# Substitutions in a minibinder against RecX

The starting design is a 94-residue minibinder that lays its third helix against the regulatory protein RecX from Bdellovibrionales.

Target sequence: MEDAKKRYLKALNKAADLLARRNHSEKELRDKLIKFFEEDLIDQVVAEAVERRWLLPPEELAESAARSWSRSLKSARYIQEQLKKRGLPHVEWHEEEELEKMRALLKKKFRFDEDDLLQLDYETRTKAYRFLKYRGFTDGLIRKVIHEQF

Starting design: GFTLEELRAFLDAAEVRLVREAPSPRTIRREVEATVRQLKALAAASAPSLSDEEKEEVELLAIEFKITTKRQWRERQRERAARGEVPALDEDAD

Predicted complex (target, then binder):
Amino acid sequence: MEDAKKRYLKALNKAADLLARRNHSEKELRDKLIKFFEEDLIDQVVAEAVERRWLLPPEELAESAARSWSRSLKSARYIQEQLKKRGLPHVEWHEEEELEKMRALLKKKFRFDEDDLLQLDYETRTKAYRFLKYRGFTDGLIRKVIHEQF
Amino acid sequence: GFTLEELRAFLDAAEVRLVREAPSPRTIRREVEATVRQLKALAAASAPSLSDEEKEEVELLAIEFKITTKRQWRERQRERAARGEVPALDEDAD
């Protein structure tokens, strides 16, 4: 086997190991491969991955990733930032889903039922606000949840 | 020695079995690696009868097997989790 073929198969194996762990965008794959291989070789590896359909279409990948992050109660802001970082298209989000994420996070973190939230003091409301801010929710959405709960 | 089609059939059978039977992410990883080692041993034993193009195809088959088997296994686990048969997988690992 020629030395050039051996180098190509080595690069292709590295790409395969990445893709086997989870789906990657083309940008993610290139960003990880550039650490080890020259650009011309990466172009060939990516072309092979596209031809063999080892990469999902960008829209499908973006929606799948956004759904997974939402199940982990990540904010829409966090999700969009992660999609941009990976070169993936925007995924539409809905305010009510963000509110539900925040309610679930508050229930989990502070062990509230919704009825208990109406009796929280100023200190606890401040802690809840800071926690949701740390999780990346915007002030407007946090205020809306806190108005509902307090 | 084994032909290219026999080596392909070996991987196809392994894929079907592992996707249906592997109980965990650790097991699917371990068994995929073991299967690739077995394929390479079979190919080495068949090297005098395989053309250079066929040897290259065996390498590509191994690569594709690694990707597709793990993906199909994960998809099956998602379907099973949706039916309540197993816990949901952690899909956010980098």

Binder residues I63 and I67 cover a largely nonpolar patch formed by target L12, A16, L19 and W54. Salt bridges flank this patch, and the binder's tail adds another, from D94 to target R22.

All structures and effects described here come from prediction, with no binding measured. Each variant is built on and compared with the template, the best design so far.

## A93D

What happens when tail residue A93, which grazes target R22, becomes aspartate? The substitution is predicted to be neutral and is not kept. D93 also just brushes that arginine, forming no steady salt bridge.

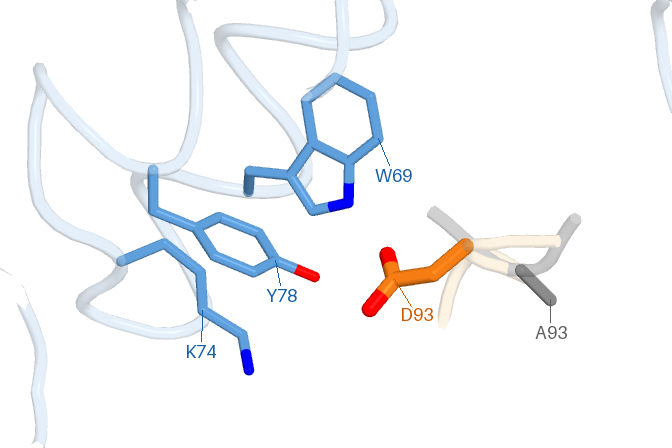
A93D near target W69, K74 and Y78, with the old binder overlaid on the new pose (old side chain gray, new orange, target blue). Here and below, any dashes link polar atoms that lie close in one sampled model; the discussion ignores those that don't recur across predictions.

## I63Y and I67K

Binder I63 contacts target L12, N13, A16 and W54, while I67 meets target A16, L19 and W54. Can tyrosine and lysine take their places? The variant underperforms severely in silico, and no reliable pose emerges. Bulk or charge may disrupt the nonpolar patch, but their effects cannot be separated.

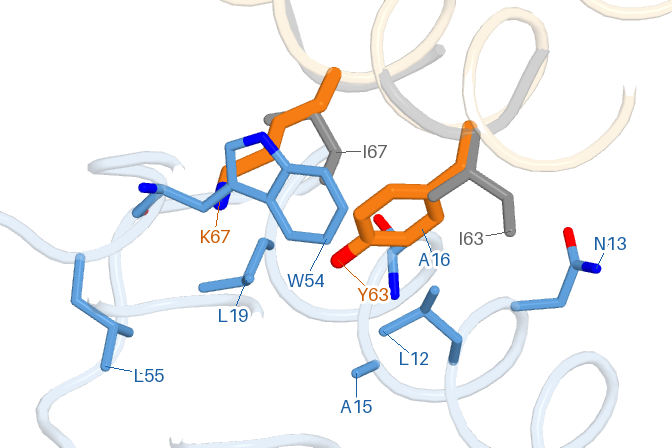
I63Y and I67K overlaid on the earlier pose, near target L12, A16, L19 and W54.

## I67A and D92G

What if I67, on target A16, L19 and W54, shrinks to alanine while D92, skimming target S68, becomes glycine? Predicted affinity is essentially unchanged, and the template stays. A67 retains target A16 and W54 but loses L19, and G92 remains peripheral. A small nonpolar residue seems tolerable at position 67.

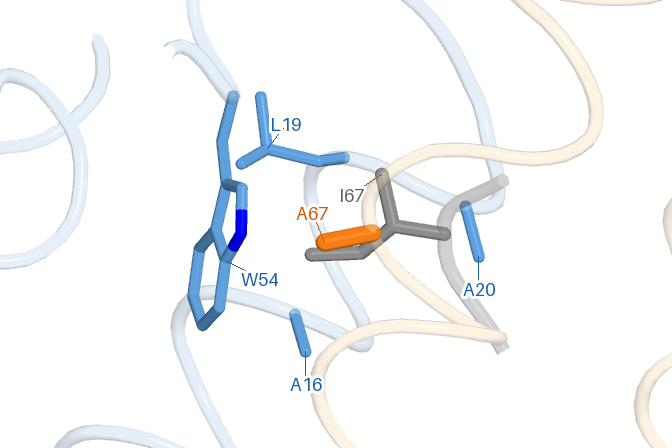
I67A with target A16, L19, A20 and W54.

## I67Q

How does glutamine fare where I67 meets the same nonpolar patch? The modelled interaction gets weaker. Q67 touches and hydrogen-bonds to target W54 but gives up A16 and L19, and binder I63 and R71 lose their W54 contacts. The new bond probably cannot repay the lost packing.

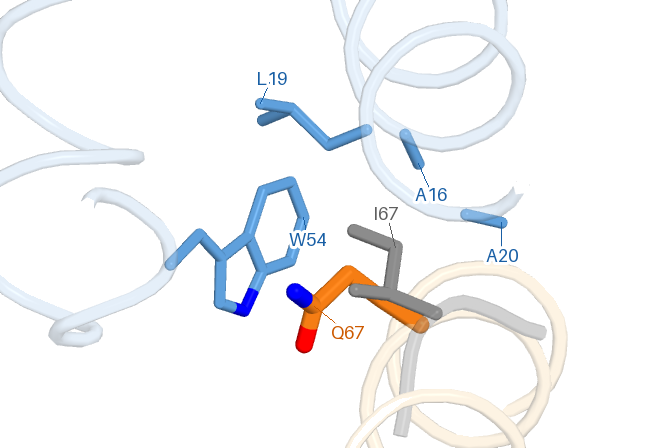
I67Q with target A16, L19, A20 and W54.

## I67D

Can aspartate replace I67 against target A16, L19 and W54? This substitution is predicted to be strongly deleterious. The binder cannot be placed with confidence, plausibly because burying a charge among nonpolar groups is costly.

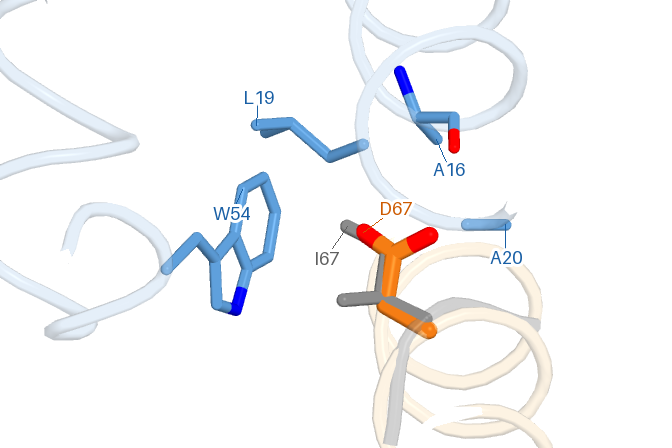
I67D overlaid on the earlier pose, near target A16, L19, A20 and W54.

## E57D and E59L

Binder E57 has no stable target contact, and E59 rests on target L9. What do aspartate and leucine do here? Predicted affinity decreases. Though hydrophobic, L59 hardly reaches target L9. That loss may matter, as may aspartate's poor fit to helices.

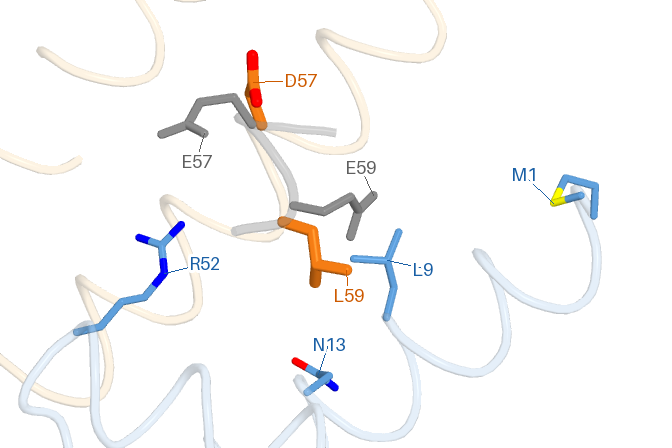
E57D and E59L with target M1, L9, N13 and R52.

## E64K

What follows from reversing the charge of E64, which forms a salt bridge with target R52 and leans on W54? The substitution is predicted to destabilize the complex. K64 makes no lasting contact, and the target arginine likely repels it.

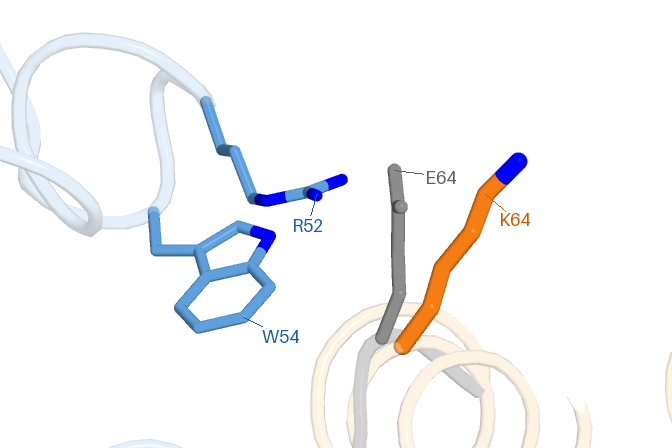
E64K with target R52 and W54.

## D92F

Tail residue D92 only skims target S68. How does phenylalanine compare? The variant outperforms the template in silico and replaces it. F92 settles against target R22, L61, A65, S68 and W69, and its backbone hydrogen-bonds to W69. The ring appears to anchor the tail on a second hydrophobic patch.

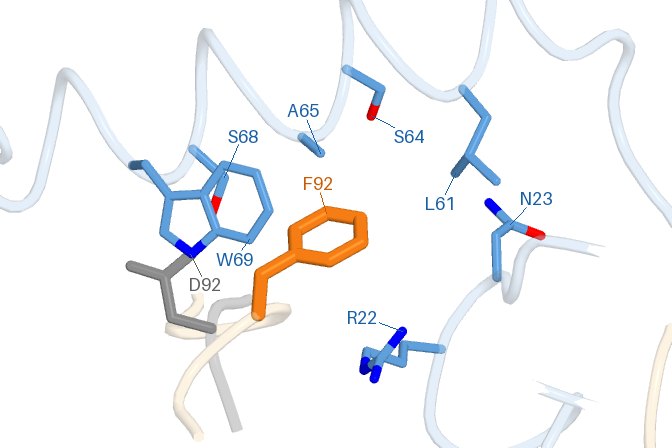
D92F with target R22, L61, A65, S68 and W69.

## D90E

Does it matter if D90, a loop residue without a steady target partner, lengthens to glutamate? The change is predicted to be deleterious. E90 brushes target S68 and S72, and binder E91 gains contacts. However, binder R74 loses hydrogen bonds to the backbone of target A20 and R21, and F92 loses target S68, which may outweigh the gains.

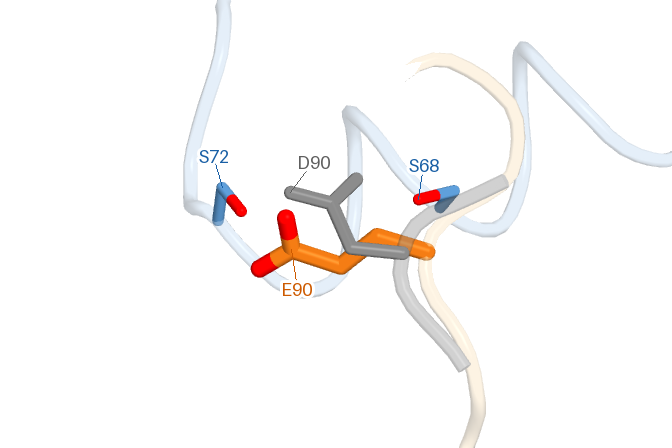
D90E near target S68 and S72, with the old binder overlaid on the new pose.

## K70H

Binder K70 lies against target A20. What does histidine do in its place? Predicted affinity increases, and K70H joins the template. H70 touches the same alanine, while binder R74 trades a backbone hydrogen bond from target R21 to L19. Less positive charge near the target's arginines may help, though the contacts do not settle this.

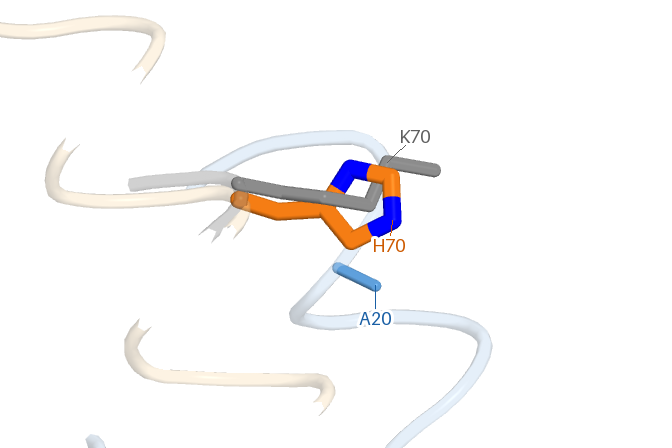
K70H with target A20.

## L60I and A88S

Binder L60 lightly touches target L9, L12, E48 and R52, while A88 has no steady partner. What about isoleucine and serine? Together they are predicted to be neutral, and neither is kept. I60 grazes target L12, E48 and R52, and S88 grazes target R71, probably too lightly to matter.

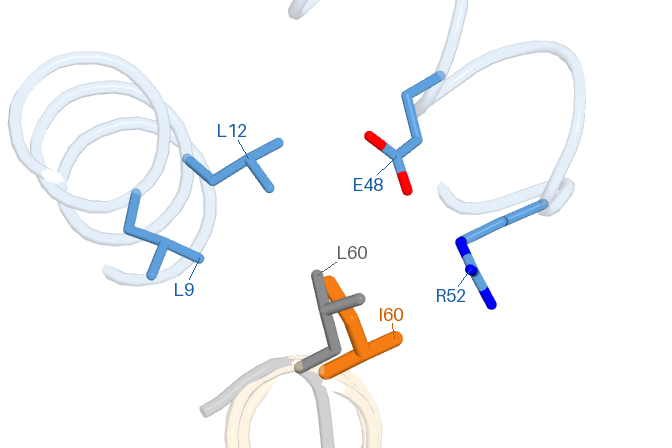
L60I with target L9, L12, E48 and R52.

## I63M and I67V

Binder I63 now contacts target L12, N13 and W54, and I67 still covers target A16, L19 and W54. How do methionine and valine compare? The modelled interaction is about as strong as before, so the template stands. M63 adds target L9 and A16, and V67 keeps isoleucine's partners. The patch seems to accept these aliphatic exchanges.

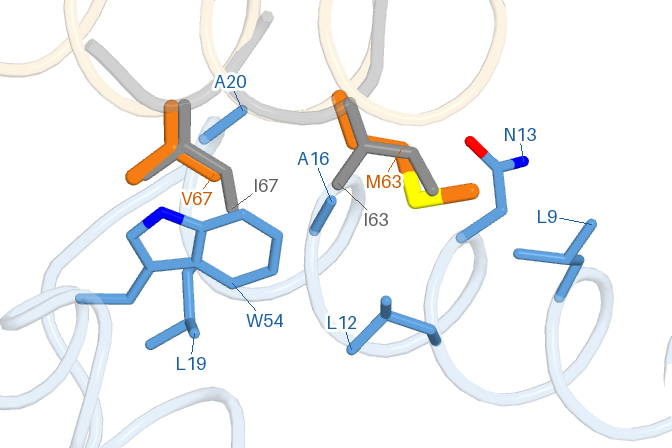
I63M and I67V with target L9, L12, N13, A16, L19 and W54.

## I67V

And if valine replaces I67, on target A16, L19 and W54, with no other change? The variant performs like the template in silico and is set aside. V67 holds target A16 and W54 without L19, suggesting that nonpolar character matters more here than reach.

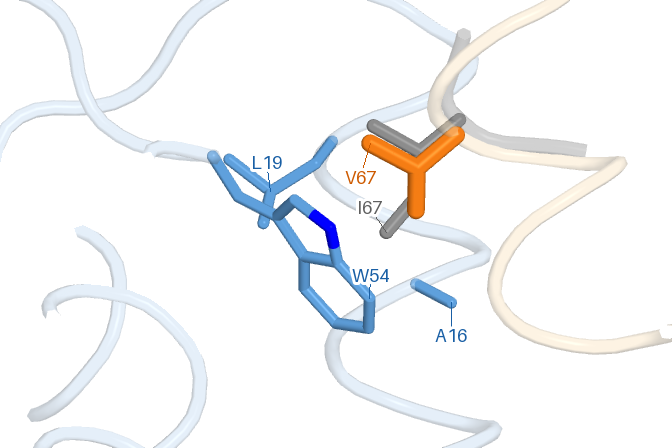
I67V with target A16, L19 and W54.

## L60A and I67Q

What happens when L60, loosely touching target L9, L12, E48 and R52, becomes alanine and I67, on the nonpolar patch, becomes glutamine? Predicted affinity decreases sharply. A60 has no stable contact, and Q67 keeps only target W54. Glutamine probably hurts as it does alone. Trimming L60 may add to the damage, although the template also differs.

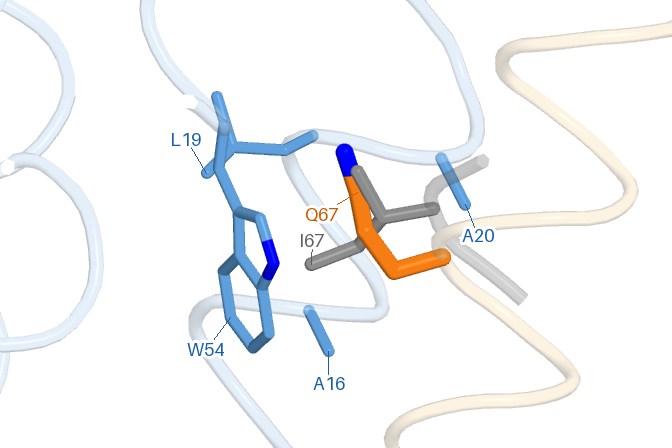
I67Q with target A16, L19, A20 and W54.

## H70F

Can phenylalanine stand in for H70 against target A20? The variant underperforms in silico. F70 meets the same alanine, so contacts do not explain the result. A wholly nonpolar ring may suit this site less than histidine's polar one.

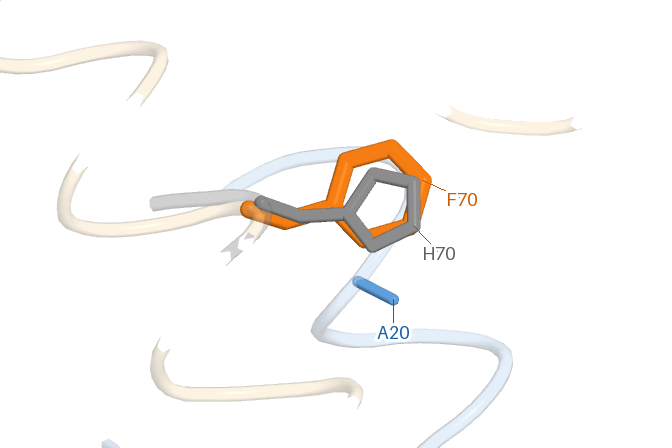
H70F with target A20.

## E56V and I63M

Binder E56 forms a salt bridge with target K5, and I63 sits on target L12, N13 and W54. What do valine and methionine bring? The pair is predicted to stabilize the complex, and both are kept. V56 rests against target M1, K5 and L9, and M63 adds target A16. Elsewhere, binder D94 gains a salt bridge to target K32, while E64 loses its bridge to target R52. Broader nonpolar packing is a plausible cause, but neither substitution is tested alone.

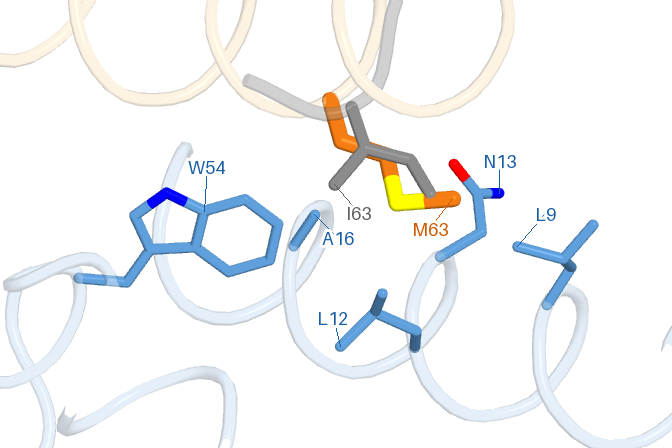
I63M with target L9, L12, N13, A16 and W54.

## The final design

The best design carries E56V, I63M, K70H and D92F. It far outperforms the starting design in silico, and its interface is predicted with confidence.

Final sequence: GFTLEELRAFLDAAEVRLVREAPSPRTIRREVEATVRQLKALAAASAPSLSDEEKVEVELLAMEFKITTHRQWRERQRERAARGEVPALDEFAD

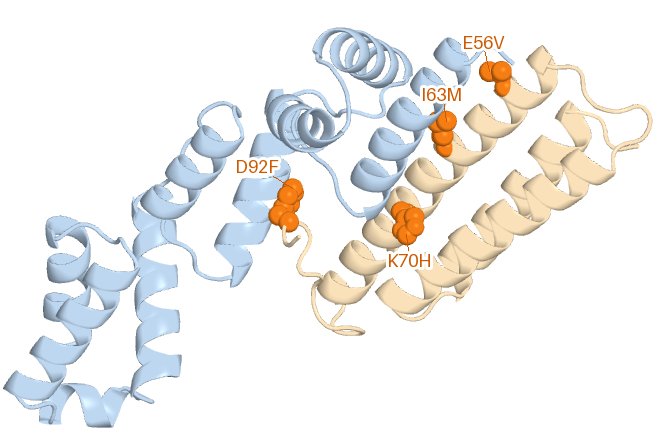
The final complex, with the target pale blue, the binder pale orange and the substituted side chains as orange spheres.

## What RecX wants from a binder

The predictions favor an aliphatic stripe along the binder's third helix: V56, M63 and I67 span the target from M1 and L9 to L19 and W54. Position 67 also tolerates valine and apparently alanine. In the tail, they favor an aromatic anchor, F92, against target L61, A65 and W69.

Polar binder residues complete the modelled interface. E64 hydrogen-bonds to target W54, K66 pairs with target D17, and D94 with target R22 and K32. Binder R71 and R74 hydrogen-bond to the target's backbone, and histidine is preferred to lysine or phenylalanine at position 70.

The predictions argue against polar or charged side chains at binder position 67, lysine at 64, glutamate at 90, and E57D combined with E59L.